# Designing a nanobody against a VapC family toxin

The target is a type II toxin-antitoxin system VapC family toxin from an Actinomycetes bacterium.

Target sequence: MTFLDAYGLIALVVDGPAADEVQALLRSGDGRVVTVNLAEAVDVATRVHGASGKDLRSVIEPLLLSRSLVSVVSDEQQAWVAGELRAQHYDRRAQALSLADCFLIAHALADGAAIATADPAVAHVARVENVDLVPLPDSAGRRP

Starting nanobody, numbered sequentially along the chain: EVQLVESGGGLVQAGGSLRLSCVASGIILDDWFHAWYRQPPGNERDWVATIVDSSTFYADSVKGRFTVSRDNAKNTLYLQMNSLEPEDTATYYCWDFEHNIWGQGTLVTVSS

The two are predicted to dock like this:
Amino acid sequence: MTFLDAYGLIALVVDGPAADEVQALLRSGDGRVVTVNLAEAVDVATRVHGASGKDLRSVIEPLLLSRSLVSVVSDEQQAWVAGELRAQHYDRRAQALSLADCFLIAHALADGAAIATADPAVAHVARVENVDLVPLPDSAGRRP
Amino acid sequence: EVQLVESGGGLVQAGGSLRLSCVASGIILDDWFHAWYRQPPGNERDWVATIVDSSTFYADSVKGRFTVSRDNAKNTLYLQMNSLEPEDTATYYCWDFEHNIWGQGTLVTVSS
Repeated sequence: MTFLDAYGLIALVVDGPAADEVQALLRSGDGRVVTVNLAEAVDVATRVHGASGKDLRSVIEPLLLSRSLVSVVSDEQQAWVAGELRAQHYDRRAQALSLADCFLIAHALADGAAIATADPAVAHVARVENVDLVPLPDSAGRRP
Repeated sequence: EVQLVESGGGLVQAGGSLRLSCVASGIILDDWFHAWYRQPPGNERDWVATIVDSSTFYADSVKGRFTVSRDNAKNTLYLQMNSLEPEDTATYYCWDFEHNIWGQGTLVTVSS
């Protein structure tokens, strides 16, 4: 079981550097996404990559319906954990950890799951919190 | 060279039926994720139907009217379209998710 951040979802739509590795996770049935990270993916894909939210949805919706990708909804317990994670680990300069990423980490902790990410801040906090990591390549082929 | 080639489109009267084919070459269609999309004139591409292994999934607008299937021996994906409506007028594309390959499309026009 592996949770994807917004970067991993966007890689599928734009055929980014991580696309093949994310596809392999989905083919195995291991892929999970928290609904807040899906919302972040829609926002970033639209504003940064020029993709429409409809383009992202047209790729993701059939994956969700087929359960090749499984979405999860956060409850109040994950909200408490996510808030505490951000309060503990956030640093604007050194570790700009988003709240959405804190929900990602909270879900991975609760389920004993891995996180697939290219984000150094997410990877650092995952390691500190003893969460298994699937390092994904960024645009330069680097892995966190 | 890897290609997906759609065929079977054309002009059909409302209430009619068409069967679309998508033949793959240069790759082998496996049992995993394959899909049909459509692009109505002047609009964005919409998801229509997906097949994963033996399970099929449909957009609400086509449920009960369209059926997706796959023939691995012929390396072909099919879309059976029944009870066609003018709103089904679009260019239909097949998509291979694993290789991120789209076909060139086949036009379906449904007249009233």

All structures and binding effects described here are computed rather than measured.

## Design 1: F33L + F57Y

The starting nanobody is the first baseline. Its F33, in CDR1, rests against the target's helical residues P62 and L63, while F57, in CDR2, lies on the target's L65 and S66.

With both swaps, the nanobody is predicted to bind worse, and the baseline stays. No reliable binding position emerges. Leucine may cover too little of the helix, or the added hydroxyl at 57 may fit poorly.

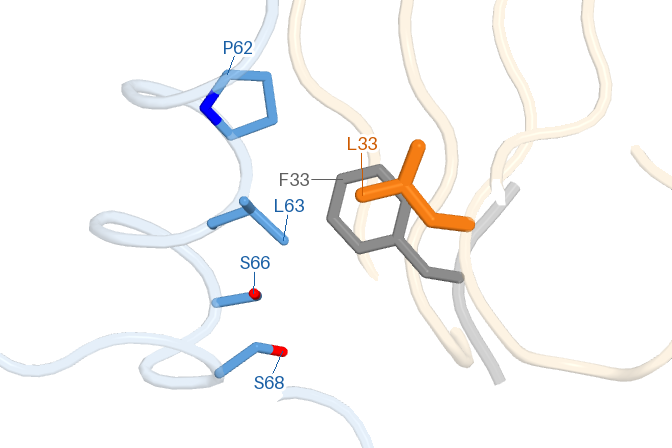
F33L beside the target's P62, L63, S66 and S68, with the old side chain gray, the new one orange and target residues blue. Dashes in these pictures mark polar contacts in a single prediction; some don't hold up in repeat predictions, and the text doesn't count them.

## Design 2: T50R + F57I

In CDR2, T50 only grazes the target's P62, and F57 covers its L65 and S66.

This pair is predicted to bind far worse and is set aside, its placement on the target uncertain. A long, charged arginine may be hard to accommodate beside proline, and isoleucine lacks the flat face of the ring it replaces.

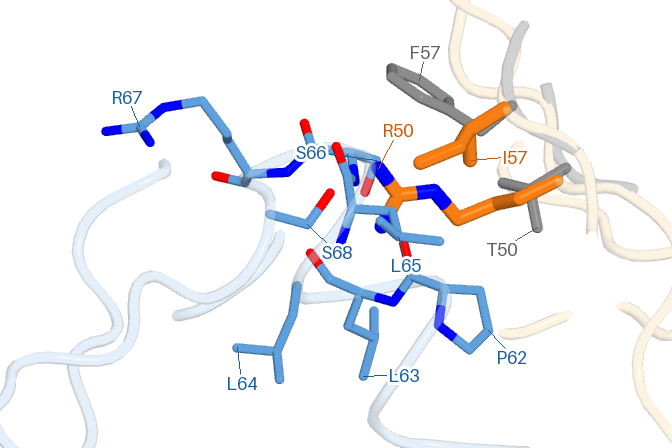
T50R + F57I overlaid on the baseline pose, along target residues P62 to S68.

## Design 3: V52R + F57W

The binder's V52, also in CDR2, touches the target's S66, a contact it shares with F57.

The result is predicted to bind far worse, with no dependable pose, so neither swap stays. Both enlarge the side chain and could crowd the end of the target helix. Because F57 has changed only alongside other residues, its own importance remains unclear.

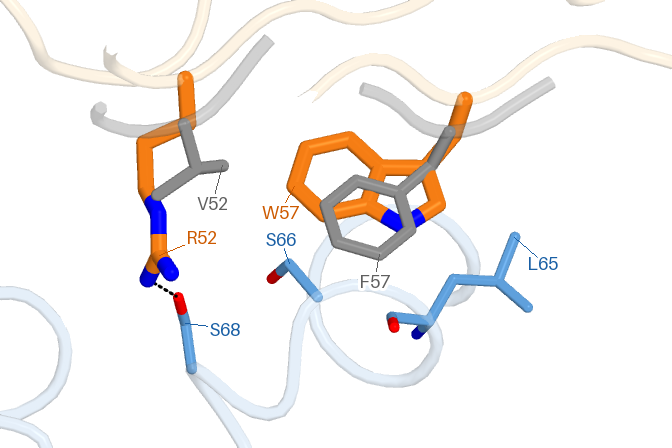
V52R + F57W near the target's L65, S66 and S68.

## Design 4: F33Y

This swap adds one hydroxyl to the CDR1 ring that lies on the target's P62 and L63.

The design is predicted to bind better and becomes the baseline. Y33 keeps both contacts, adds packing against the target's V59, and hydrogen-bonds to the backbone of S58 and V59. Nearby, the binder's W32 gains contact with target L63 and S68, and framework Y37 moves its hydrogen bond from the backbone of S58 to the side chain. Tyrosine probably suits this site because its ring covers nonpolar side chains while its tip reaches polar backbone atoms.

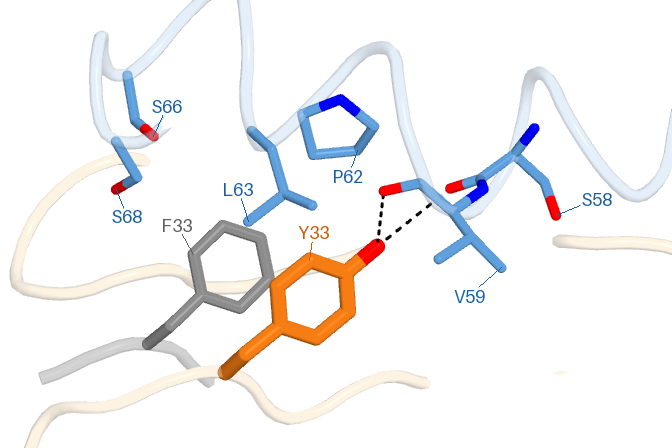
F33Y among the target's S58, V59, P62 and L63.

## Design 5: Y33K + D53E

Y33 both packs against and hydrogen-bonds to the target helix from S58 to L63. The binder's D53, in CDR2, has no consistent partner.

Predicted to bind far worse, this design leaves the baseline unchanged. It yields no trustworthy complex. Lysine can donate hydrogen bonds, but trading a ring for a charge on a nonpolar patch is probably costly. A contribution from D53E cannot be excluded.

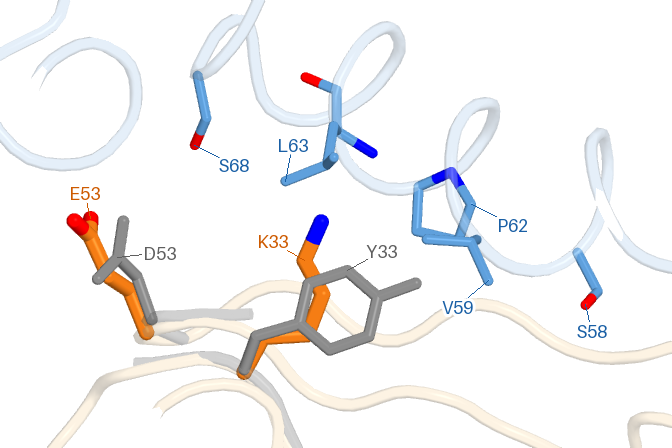
Y33K + D53E overlaid on the baseline pose, near the target's S58, V59, P62 and L63.

## Design 6: F97D + N100A

Both swaps fall in CDR3. F97 sits against the target's L12, Q23 and V59, with a backbone hydrogen bond to Q23. N100 touches and hydrogen-bonds to D15 in a target loop.

Together they give a nanobody predicted to bind far worse, and both are dropped. Its position on the target is unresolved. Aspartate would bring charge to a largely hydrophobic spot, and alanine cannot form the side-chain hydrogen bonds of asparagine. Either could matter.

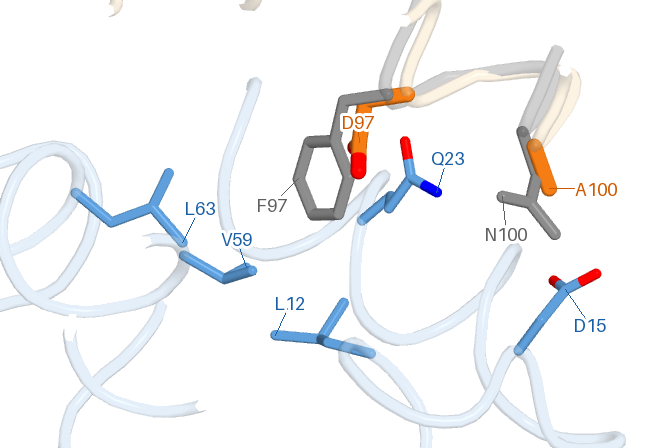
F97D + N100A overlaid on the baseline pose, near the target's L12, D15, Q23 and V59.

## Design 7: Y33R + D53L

The binder's Y33 lies on target V59, P62 and L63 and bonds to the helix backbone, while D53 makes no lasting contact.

This version is predicted to bind far worse, again without a reliable pose, and is discarded. Like design 5, it suggests that a flexible, positive side chain replaces tyrosine poorly, although position 53 changes in both.

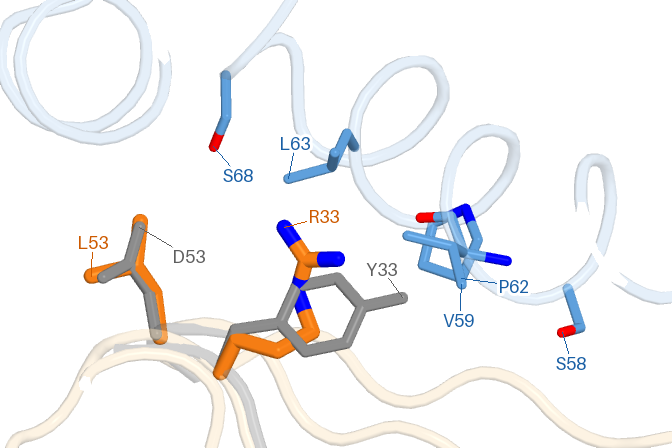
Y33R + D53L overlaid on the baseline pose, near the target's S58, V59, P62 and L63.

## Design 8: S55E + E98S

S55, in CDR2, has no regular contact with the target. E98, in CDR3, forms a salt bridge with the target's R27.

The pair is predicted to bind better, and both swaps join F33Y in the baseline. E55 now rests on target S66, while S98 only brushes D20, Q23 and R27. The binder's W32 gains a hydrogen bond to S68, and V52 gains contact with P62.

The lost salt bridge may be dispensable because the binder's D30 also pairs with R27, and exposed ion pairs often contribute little. Neither swap can be credited alone.

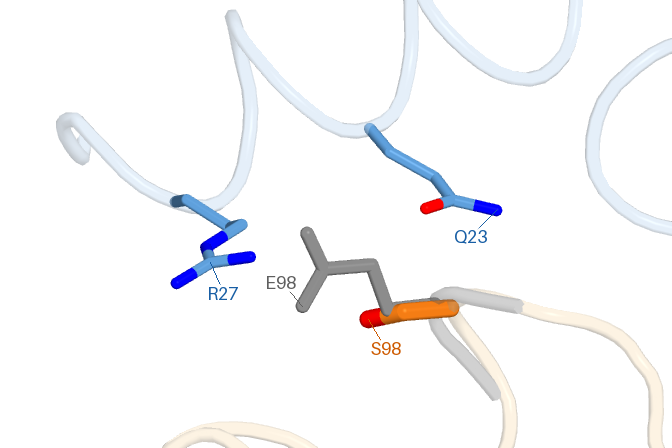
E98S beside the target's Q23 and R27.

## Design 9: W32L + E55T

W32, in CDR1, spans the target's Q23, L26, R27 and L63 and hydrogen-bonds to S68. E55 touches target S66.

With these swaps the nanobody is predicted to bind far worse, so the baseline holds. No clear binding mode is found. Leucine lacks tryptophan's breadth and hydrogen-bond donor, which plausibly weakens the link between two target helices. Shortening residue 55 may add to the loss.

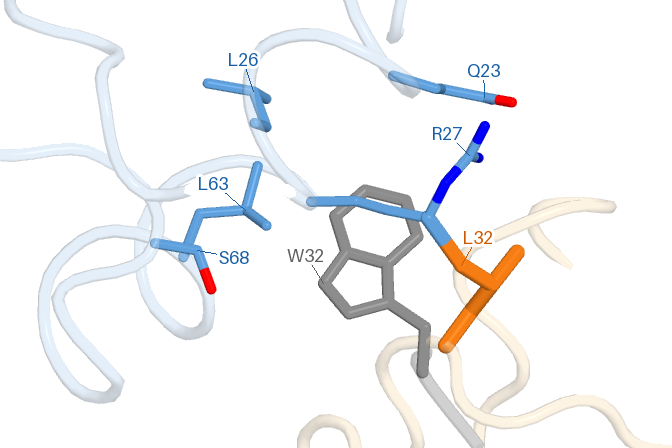
W32L among the target's Q23, L26, R27, L63 and S68.

## Design 10: S98A

This swap removes the hydroxyl from a CDR3 serine that lightly touches the target's D20, Q23 and R27.

The design is predicted to bind about as well as the baseline, which keeps S98. Alanine makes the same faint contacts, suggesting that the hydroxyl matters little here. The binder's W32 loses its bond to S68 and V52 its contact with P62, with no evident penalty.

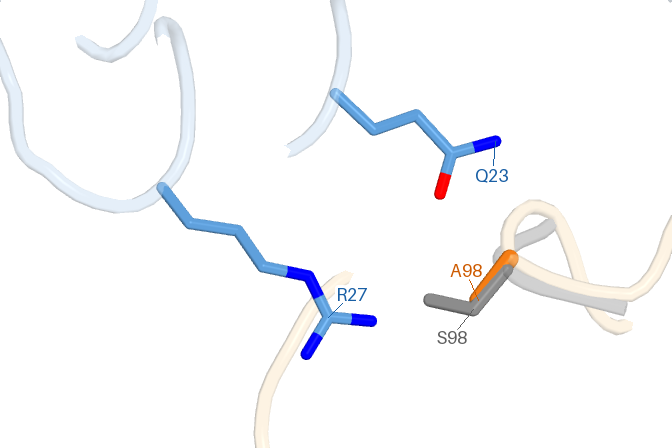
S98A beside the target's Q23 and R27.

## Design 11: V52L

The binder's V52 sits against target P62 and S66, and leucine extends it by one carbon.

Binding is predicted to be essentially unchanged, and V52 stays. L52 also reaches target L63, and framework E44 gains a salt bridge with K54, while W32 loses its hydrogen bond to S68. The site appears to tolerate a larger aliphatic residue, but added contacts need not bring a net gain.

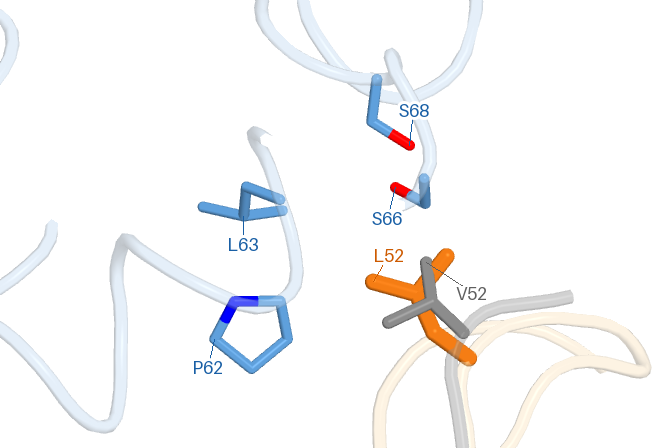
V52L near the target's P62, L63, S66 and S68.

## Design 12: Y33F + S98A

Two binder hydroxyls are removed: that of Y33, which bonds to the backbone of target S58 and V59, and that of S98, which sits loosely near D20, Q23 and R27.

This design is predicted to bind far worse and is not kept. F33 still covers P62 and L63 but loses the packing on V59 and both backbone bonds, while A98 just grazes Q23. Framework E44 also approaches the like-charged target D55. Since S98A alone makes little difference, the loss points to Y33F, reinforcing the lesson of design 4.

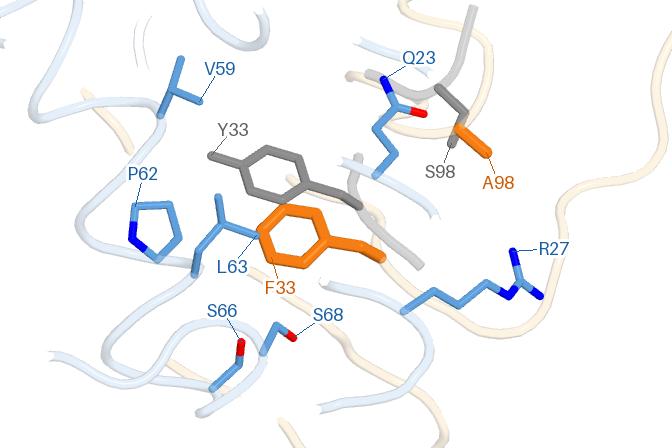
Y33F + S98A with the target's Q23, R27, V59, P62 and L63.

## Design 13: D30Y + Y33K

In CDR1, D30 forms a salt bridge with the target's R27, and Y33 engages the helix from S58 to L63.

The combination is predicted to bind far worse and is rejected. No convincing complex forms in the model. It removes the remaining acidic partner of R27 along with the tyrosine, so the cost of D30Y cannot be read separately.

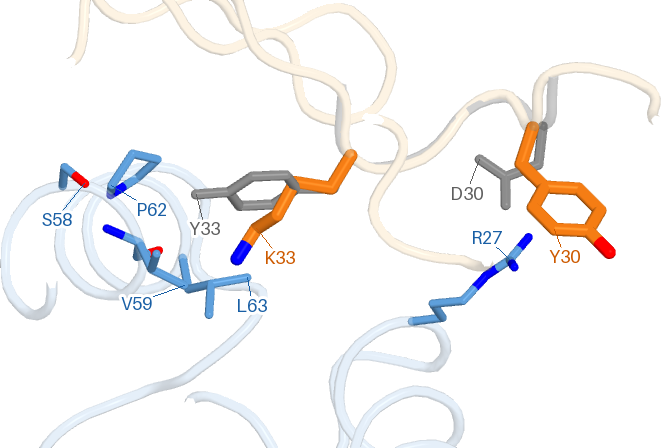
D30Y + Y33K overlaid on the baseline pose, near the target's R27, S58, V59, P62 and L63.

## Design 14: W32Y + T50Y

The binder's W32 lies across target Q23, L26, R27 and L63 and bonds to S68. T50 now rests on target P62.

The double tyrosine design is predicted to bind far worse, leaving the baseline in place. Its pose is uncertain. A single ring may not fill the space of tryptophan, and tyrosine at 50 may be too bulky, as arginine may be in design 2.

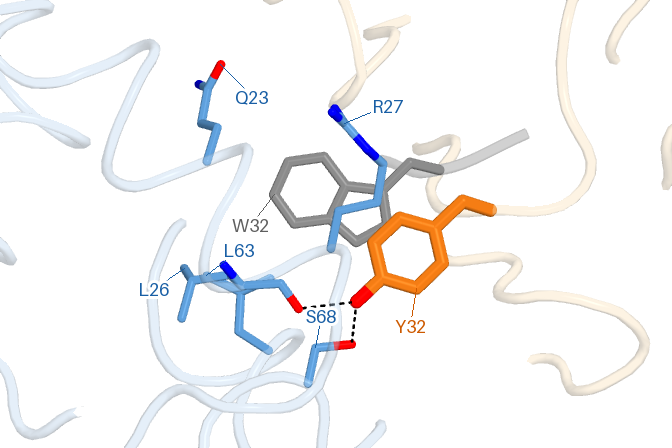
W32Y among the target's Q23, L26, R27, L63 and S68.

## Design 15: V52I + F97L

V52, in CDR2, contacts the target's P62 and S66. In this baseline, CDR3 residue F97 lies against target L12 and V59.

These swaps give a design predicted to bind better, and both enter the baseline. I52 covers P62 and L63, while L97 keeps contact with L12 and makes a backbone hydrogen bond to Q23. Framework W47 gains contact with P62, and W32 loses its bond to S68. Both sites stay hydrophobic, so a better shape match is plausible, though the gain cannot be assigned to either swap.

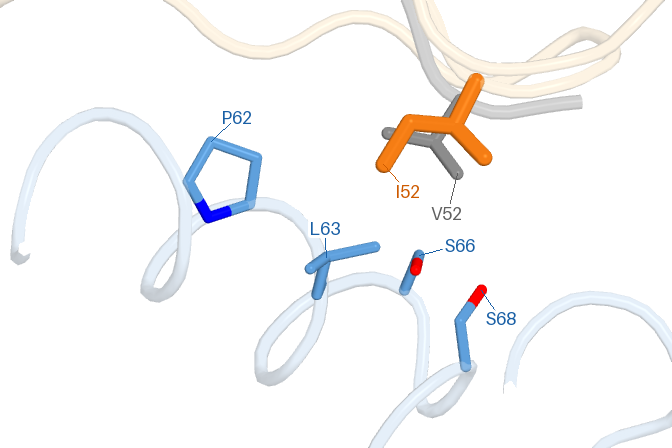
V52I near the target's P62, L63, S66 and S68.

## Design 16: W32Q + I52V

The binder's W32 covers target L26, R27, L63 and S68, and I52 lies on P62 and L63.

This design is predicted to bind far worse, and the baseline stands. The nanobody shifts on the target: Q32 retains only R27, and V52 merely skims S66 and S68. The salt bridge from D30 and the backbone bonds from Y33 disappear. Valine at 52 is tolerated in earlier baselines, so losing the tryptophan is the likelier cause, though it is not tested alone.

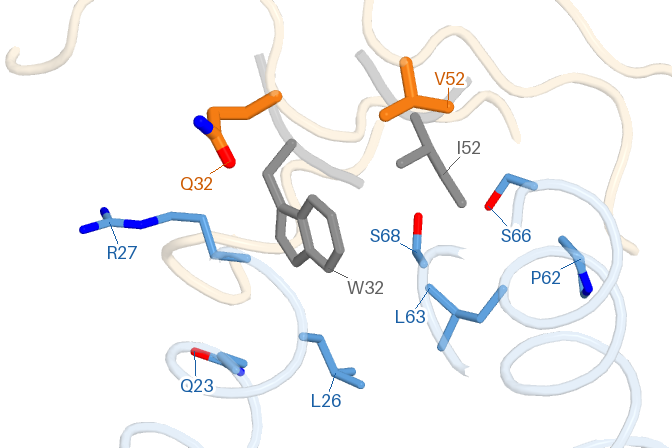
W32Q + I52V near the target's L26, R27, L63, S66 and S68.

## The final design: F33Y + V52I + S55E + F97L + E98S

Design 15 is the best overall. It is predicted to bind far better than the starting nanobody, with a confidently modelled interface.

Final sequence: EVQLVESGGGLVQAGGSLRLSCVASGIILDDWYHAWYRQPPGNERDWVATIIDSETFYADSVKGRFTVSRDNAKNTLYLQMNSLEPEDTATYYCWDLSHNIWGQGTLVTVSS

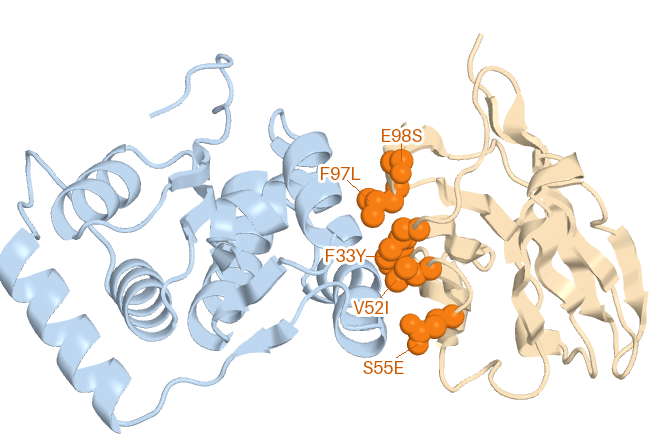
The final complex, with the target pale blue, the nanobody pale orange and the side chains that differ from the start as orange spheres.

## What this target wants from a binder

The predictions favor nonpolar coverage of the target helix around V59, P62 and L63, secured by hydrogen bonds. The clearest preference is tyrosine at binder position 33, whose ring packs there while its hydroxyl reaches the backbone of S58 and V59. Tryptophan at 32 also appears important, spanning target L26, R27, L63 and S68, although every replacement comes with a second swap.

Around this core, the predictions favor a small residue such as threonine at binder position 50, an aliphatic one at 52, phenylalanine at 57, and a hydrophobic residue such as leucine at 97, facing target L12. Framework Y37 and W47 add contacts on the central helix, as does CDR3 residue W95. At the edges, binder D30 and D46 pair with target R27 and K54, N100 hydrogen-bonds to D15, and E55 touches S66. Position 98 accepts serine or alanine and does not need a salt bridge.

The predictions most clearly disfavor removing the hydroxyl of Y33. On the weaker evidence of paired swaps, they also argue against shrinking W32, placing bulky residues at 50, and putting charge at 33, 52 or 97.